A minibinder meets a Spirochaetales hydrolase

Our starting design is a 72-residue helical minibinder, and its target is a HAD-superfamily hydrolase (subfamily IA, variant 3) from Spirochaetales. Every structure and binding outcome here is a computer prediction, not a measurement.

Target: MLFIFDMGGVVTDNVVVIPRIAEKLGITESDFYRFAKQSALPETIAAAKRGPNPYAEGGLADLQRGTLDEAQFWYNFEKVSGIAVPCDYWRFYFQPEKIAGTYQLIEALRKKYRVVAGTNTIRCHYDVHNERGDYACFDKVYASHLMGIIKPDAEFWHFILEMERTPPEQTVFFDDNEDNVRAALKLGIQAHLFTSSDEAASAVREWL

Starting binder: SLERRLEDMADRYRQYLRHLAEEAEDLDDAVDALYEFFSHMGGRFGIPPEEVEEYEGEIREFAARLIERLLR

Computed backbone of the complex, before any changes:
Amino acid sequence: MLFIFDMGGVVTDNVVVIPRIAEKLGITESDFYRFAKQSALPETIAAAKRGPNPYAEGGLADLQRGTLDEAQFWYNFEKVSGIAVPCDYWRFYFQPEKIAGTYQLIEALRKKYRVVAGTNTIRCHYDVHNERGDYACFDKVYASHLMGIIKPDAEFWHFILEMERTPPEQTVFFDDNEDNVRAALKLGIQAHLFTSSDEAASAVREWL
Amino acid sequence: SLERRLEDMADRYRQYLRHLAEEAEDLDDAVDALYEFFSHMGGRFGIPPEEVEEYEGEIREFAARLIERLLR
Repeated sequence: MLFIFDMGGVVTDNVVVIPRIAEKLGITESDFYRFAKQSALPETIAAAKRGPNPYAEGGLADLQRGTLDEAQFWYNFEKVSGIAVPCDYWRFYFQPEKIAGTYQLIEALRKKYRVVAGTNTIRCHYDVHNERGDYACFDKVYASHLMGIIKPDAEFWHFILEMERTPPEQTVFFDDNEDNVRAALKLGIQAHLFTSSDEAASAVREWL
Repeated sequence: SLERRLEDMADRYRQYLRHLAEEAEDLDDAVDALYEFFSHMGGRFGIPPEEVEEYEGEIREFAARLIERLLR
């Protein structure tokens, strides 16, 4: 059995920074997402797909694929919006908090099984987690910006399954995003929507 | 060719391979990490496990050259 955990909203909380950034810039979140969409690499803009998830498109997707770094993102953002950005707000407002119940669950599972992180993230958030030791509970961390692949692209899980030499039917996945859970389910992974560490522990009780 | 398939894989996963090379303690460890990656991922690029084992030396030489490119 392989266990894959999302980070934001599953293992760590207080990870949503865009509302604070938008407030600091004096704009709405809707305006922020509109500018972020245009802050992308040219090929990302040219290939644009319309969808409800702003993290799946534009500059936010490029950040998460690691094809665009934060400095380049903010340079593009300034040109598109006309708003000065004096520092890396992605890092500045990122103050994650551990969800103790999930860490306890991970430690229990690791006594018998491999437990890995599978996360859409950006370079500076990944660095903050490493500086804090937030990843120490995992056997391995699969981060989108290092892989060049973002959830819910099926290649995200294919990459992990190949690296872990584990078939999807022997894999459990937790994510708080419904699209990611559905994508994993389509691959034959035992995917669960994360709502609380207690419910997650119940879902995997047979392996504890 | 084997080298072309290795180049296709390297292009696809350039960022991850750079990460592996940067995390390694020295060149030998970096070559080991890349070879192991090719062993796991090779099937998706038409390089089955048997071929990875058979051409281990050539793949390790490719990895060494690739690491120089990745770390520049």

The binder's second helix brings Gln15, Tyr16 and His19 to the area around target Leu146. Its third helix lays Phe37, His40 and Met41 over a hydrophobic patch formed by target Phe159 and Met163, bordered by the charged Glu155, Glu162 and Arg165. Each mutant is built on, and compared with, the best design so far, which we call the template.

1. Binder Gln15 hydrogen-bonds to the backbone of target Arg65 and His145, while Asp26 sits in a loop without lasting contact. Does Q15R+D26S loosen the predicted hold? No, it is about the same, so the template stays. The arginine bonds to target Gly66's backbone instead, perhaps an even trade.

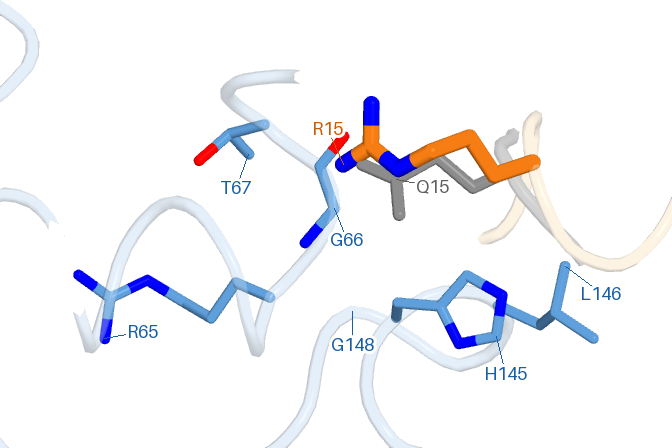
Q15R near target Arg65, Gly66 and His145, with the old side chain gray, the new one orange and target residues blue. The close-ups each come from a single predicted structure, whose polar contacts are dashed; the text counts only contacts that most of the models share.

2. Q15L+F37N replaces that glutamine along with binder Phe37, which rests against target Phe159 and Met163. Would this mutant be expected to bind less well than the template? Yes, far less well. Leucine touches target Gly66 but has no side-chain hydrogen bonds to offer, and polar asparagine only grazes Met163. Either loss could be responsible.

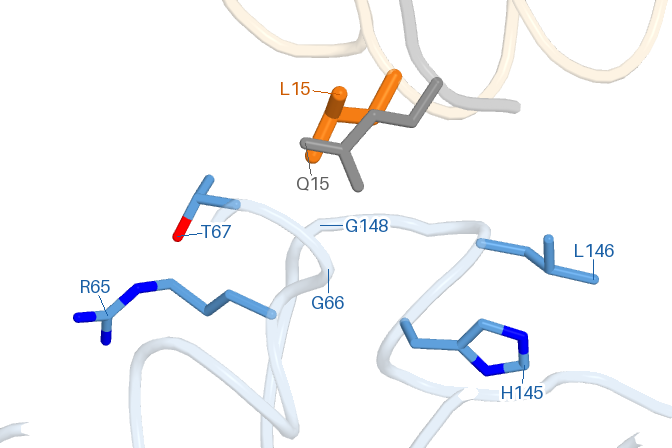
Q15L beside target Arg65, Gly66 and His145.

3. In the third helix, binder Ser39 hydrogen-bonds to target Arg165, and Arg44 pairs with target Glu155 while leaning on His158 and Glu162. Up, down or flat: where does S39L+R44N send predicted binding? Flat, and the template stands. Both new residues hardly reach the target, but binder Arg12 and Tyr13 now engage Glu155, which may compensate.

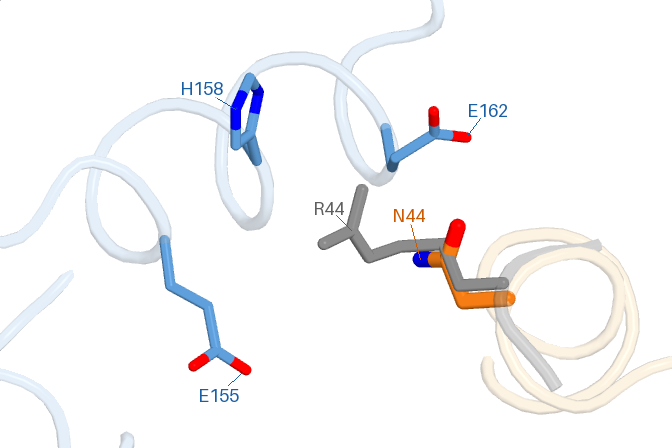
R44N with target Glu155, His158 and Glu162.

4. E25A+F37V+H40A+M41L changes a noncontacting binder loop residue and the trio covering the hydrophobic patch, of which His40 also hydrogen-bonds to target Arg165. Is the modelled grip reduced? No, it becomes firmer, and this is the new template. Val37 and Ala40 touch target Met163, and Leu41 keeps methionine's contacts with Phe159, Glu162 and Met163. Binder Arg12 gains a salt bridge to target Glu155, while Arg44 bonds to His158 and Glu162. Smaller side chains may let the helix settle better, though no single mutation can take the credit.

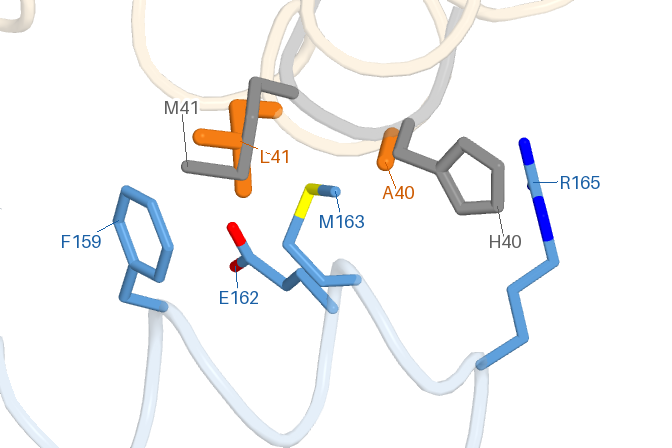
M41L and H40A facing target Phe159, Glu162, Met163 and Arg165.

5. Neither binder Ser1, at the chain's start, nor Arg18, in the second helix, keeps contact with the target. Would S1G+R18K bind less well in the prediction? No, about as well, and the template is unchanged. The replacements also stay clear of the target, which probably explains the indifference.

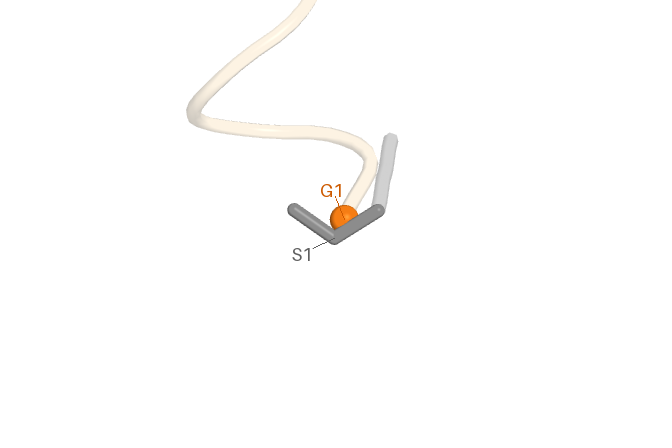
S1G, with no target residue near enough to draw.

6. Q15E+Y16R+L41E+R44N alters the binder's backbone-binding glutamine, its leucine on the patch and its arginine at target Glu162. It also replaces Tyr16, which hydrogen-bonds to target Lys140 and nestles against Leu146, Met147 and Phe159. Does computed binding go up, down or stay flat? Down, steeply. No reliable bound arrangement emerges, so there are no contacts to inspect. Putting charges against hydrophobic surface is a plausible cause.

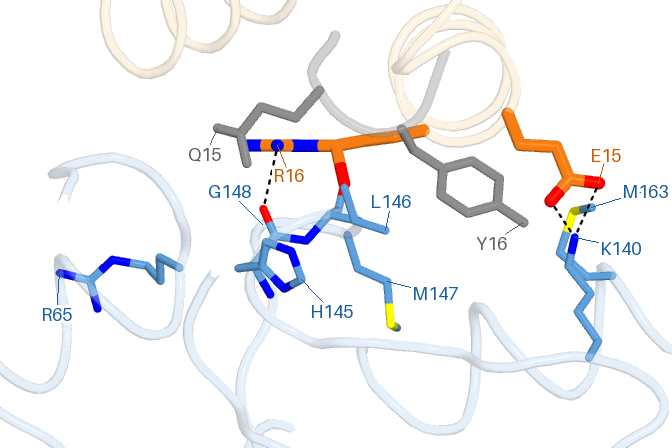
Y16R and Q15E near target Arg65, Lys140, Leu146 and Met147.

7. Binder Val37 and Ala40 both touch target Met163. Does V37A+A40R weaken the predicted hold? Yes, greatly. Ala37 falls out of contact, and Arg40 bonds to Met163's backbone but brings its positive charge close to target Arg165. Binder Ser39 loses its bond to that arginine too. Lost packing and repulsion may both contribute.

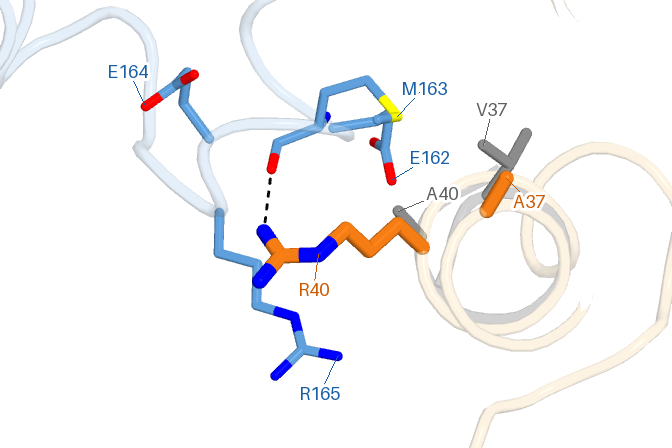
A40R and V37A by target Met163 and Arg165.

8. Y13I+L41V changes the binder's Leu41 on the patch and its loop residue Tyr13, which lies against target Phe159 and hydrogen-bonds to Glu155. Would we expect poorer binding than the template's? Yes, much poorer. Isoleucine still meets Phe159 but has no hydroxyl for Glu155, and the shorter valine misses target Met163. Binder Ser39 and Arg44 also lose hydrogen bonds, suggesting a less snug fit overall.

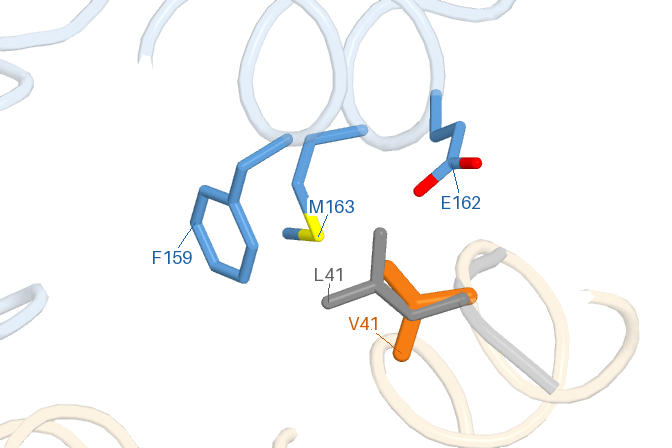
L41V with target Phe159, Glu162 and Met163.

9. Y13V+V37L replaces the same tyrosine and enlarges the binder's valine on target Met163. Up, down or flat for predicted binding? Far down. Leu37 keeps the Met163 contact and Val13 still touches target Phe159, but the bond to Glu155 is gone. That recurring loss points toward the tyrosine, although neither mutant changes it alone.

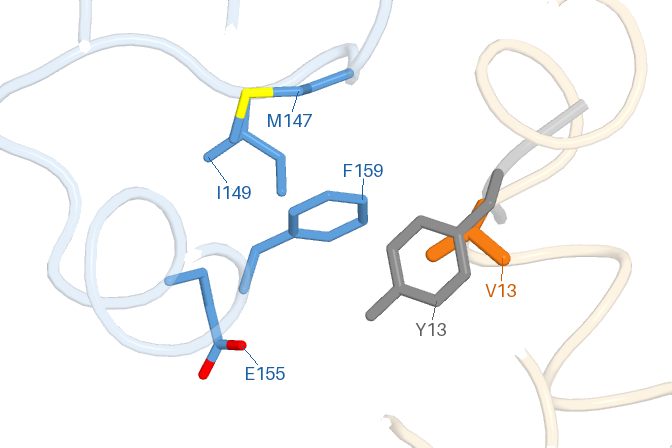
Y13V among target Met147, Ile149, Glu155 and Phe159.

10. Binder Arg12, in the first helix, forms a salt bridge with target Glu155, while Leu41 covers the patch. Does R12A+L41H reduce the computed hold? Yes, it does. Alanine loses touch with the target. Histidine keeps leucine's contacts and adds a hydrogen bond to target Glu162, but binder Arg44 leaves His158. The new bond apparently cannot offset the losses and a more polar group on the patch.

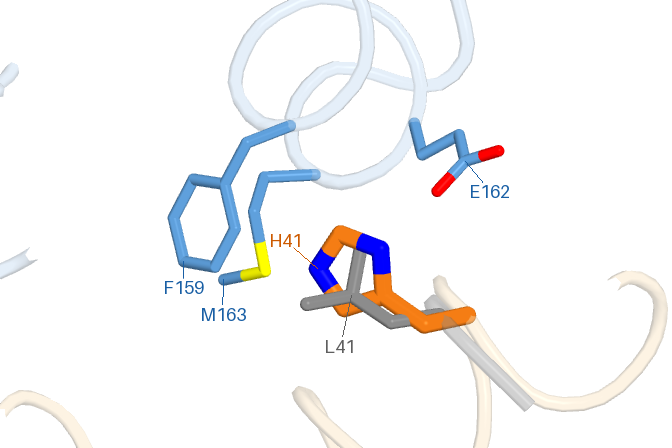
L41H against target Phe159, Glu162 and Met163.

11. A40R+L41M changes neighboring binder residues that both meet target Met163. Is this mutant expected to bind less well? Yes, less well. Methionine reaches the same partners as leucine, but Arg40 again sits near target Arg165, and binder Arg44 loses its bonds to His158 and Glu162. Repulsion between like charges is again a suspect.

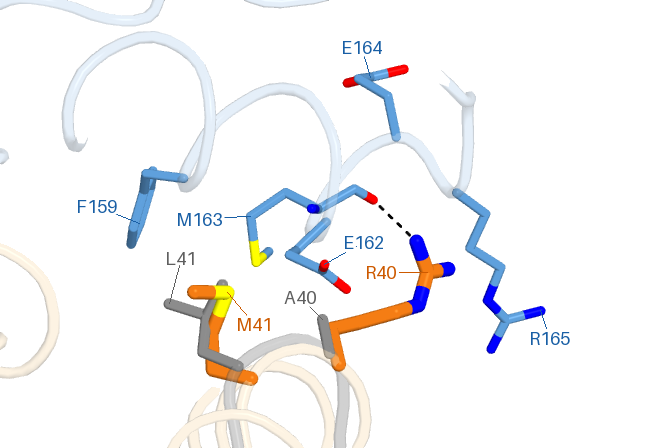
A40R and L41M beside target Phe159, Glu162, Met163 and Arg165.

12. R12Q+E36A+A40L+R44F replaces the binder arginines paired with target Glu155 and Glu162, the alanine on Met163, and Glu36, which brushes Arg165. Which way does modelled binding move, if at all? Sharply down. Both salt bridges vanish, though Phe44 rests against target His158 and Glu162. Leu40 reaches Met163 and Arg165, while binder Val37 and Ser39 lose those respective partners. Poorer charge matching and crowding are both plausible.

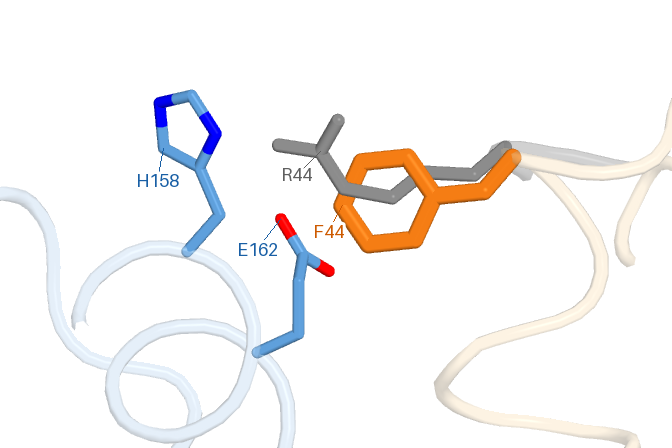
R44F next to target His158 and Glu162.

13. In the binder's second helix, Arg14 makes no lasting contact and Gln15 bonds to the backbone of target Arg65 and His145. Does R14P+Q15R loosen the predicted grip? No, it tightens, and this mutant becomes the template. Arg15 keeps those bonds and also lies against target Gly66 and Leu146, though binder Arg44 drops its bond to His158. Pro14 stays off the target. Since Q15R brought no gain in the first mutant, its benefit may depend on proline stiffening the local backbone, or on the reshaped third helix.

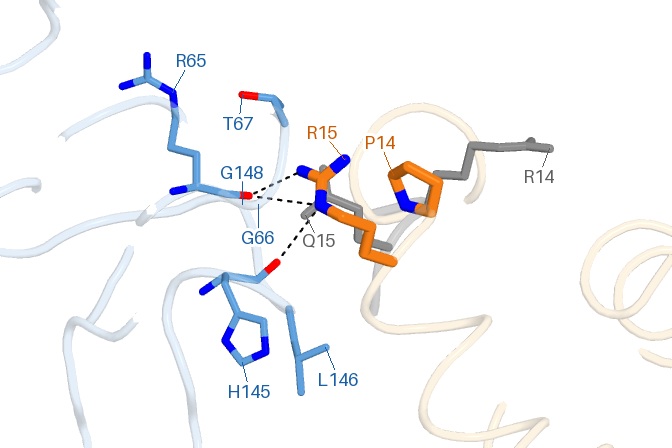
Q15R and R14P near target Arg65, Gly66, His145 and Leu146.

14. R15Y+V37F+S39Q+R44S changes that new arginine, plus the binder residues meeting target Met163, Arg165 and Glu162. Would predicted binding fall below the template's? Yes, it falls. Phe37 regains target Phe159 and Gln39 still bonds to Arg165, but Tyr15 lies along Gly66, Thr67 and Leu146 without the backbone bonds. Ser44 disengages, and binder Glu36 loses the template's salt bridge to Arg165. Extra aromatic contact seems a poor exchange for these polar links.

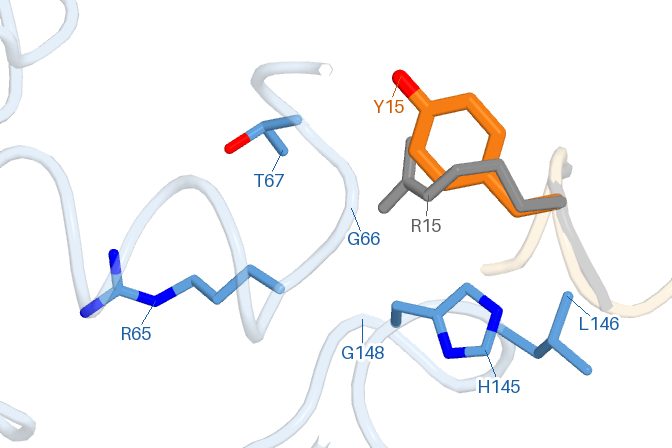
R15Y alongside target Gly66, Thr67 and Leu146.

15. Binder Arg15 grips the target's backbone, and Leu41 spans target Phe159, Glu162 and Met163. Up, down or flat: what is predicted for R15H+L41E? Down, by a lot. Histidine bonds to target Gly66 in place of Arg65 and His145. Glutamate loses Met163 and sits near the likewise negative Glu162, probably an uncomfortable pairing. Binder Tyr13 also lets go of target Glu155.

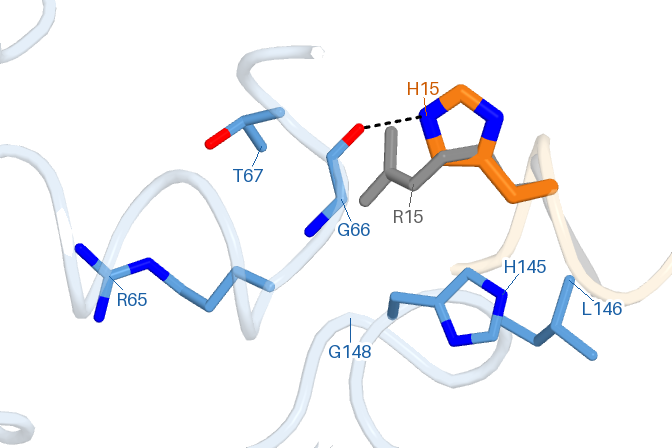
R15H with target Arg65, Gly66, His145 and Leu146.

16. R15G+Y16L+E36W+V37M swaps the binder's arginine and tyrosine around target Leu146, its glutamate paired with Arg165, and its valine on Met163. Does the computed hold suffer? Yes, severely. The binder finds no trustworthy placement, so contacts cannot explain the result. Glycine and leucine lack the old side chains' hydrogen-bonding groups, which may be part of it.

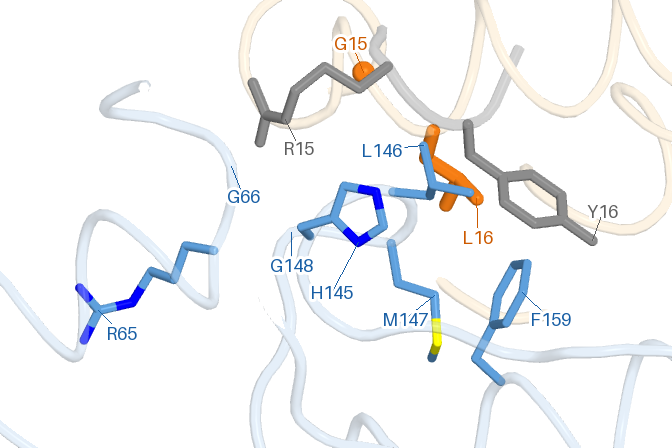
Y16L and R15G near target His145, Leu146, Met147 and Phe159.

17. R15H+Y16P+E36K+L41N revisits binder Arg15, Tyr16 and Glu36, this time with Leu41 on the patch. Would it be predicted to bind less well than the template? Yes, far less well, and its position on the target is again uncertain. Proline lacks the amide hydrogen that Tyr16's backbone bond to target Leu146 may need, lysine could repel Arg165, and asparagine is a poor match for hydrophobic surface.

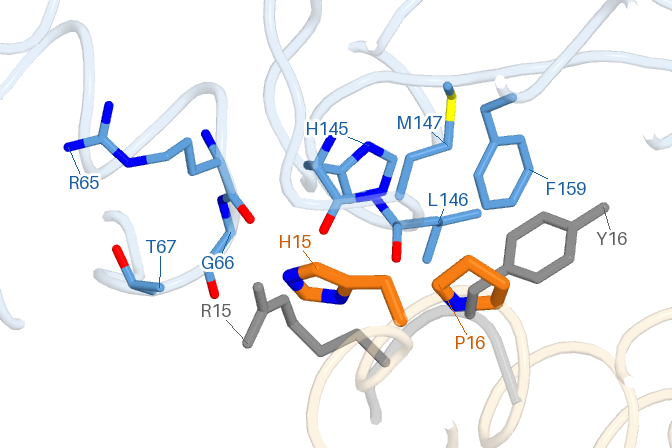
Y16P and R15H, laid onto the template's pose, near target His145, Leu146 and Met147.

The best design overall is mutant 13, which carries R14P+Q15R+E25A+F37V+H40A+M41L and is predicted to bind better than the start, with a confidently modelled interface.

Final binder: SLERRLEDMADRYPRYLRHLAEEAADLDDAVDALYEVFSALGGRFGIPPEEVEEYEGEIREFAARLIERLLR

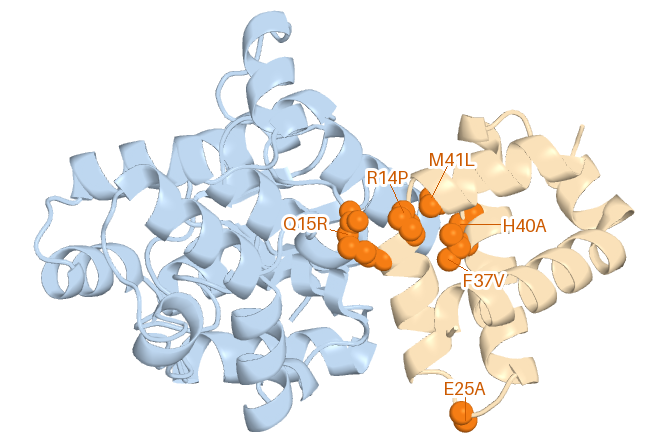
The final complex, with the target pale blue, the binder pale orange and side chains that differ from the start as orange spheres.

So what does this target want? Mutations always came in groups, so individual preferences are inferences. On the hydrophobic patch at target Phe159 and Met163, the predictions favor modest nonpolar side chains: leucine at binder position 41, valine at 37 and alanine at 40. Around target Leu146, they favor Tyr16 for its ring and hydrogen bonds, with His19 nearby and Arg15, preceded by Pro14, bonding to the target's backbone.

At the rim they favor complementary partners: binder Arg12 and Tyr13 for target Glu155, Arg44 for Glu162, and Glu36 and Ser39 for Arg165, although Ser39 and Arg44 could be replaced together in the starting design at little predicted cost. They argue against a positive charge at binder position 40, polar or acidic residues at 41, and giving up either Tyr13 or Tyr16.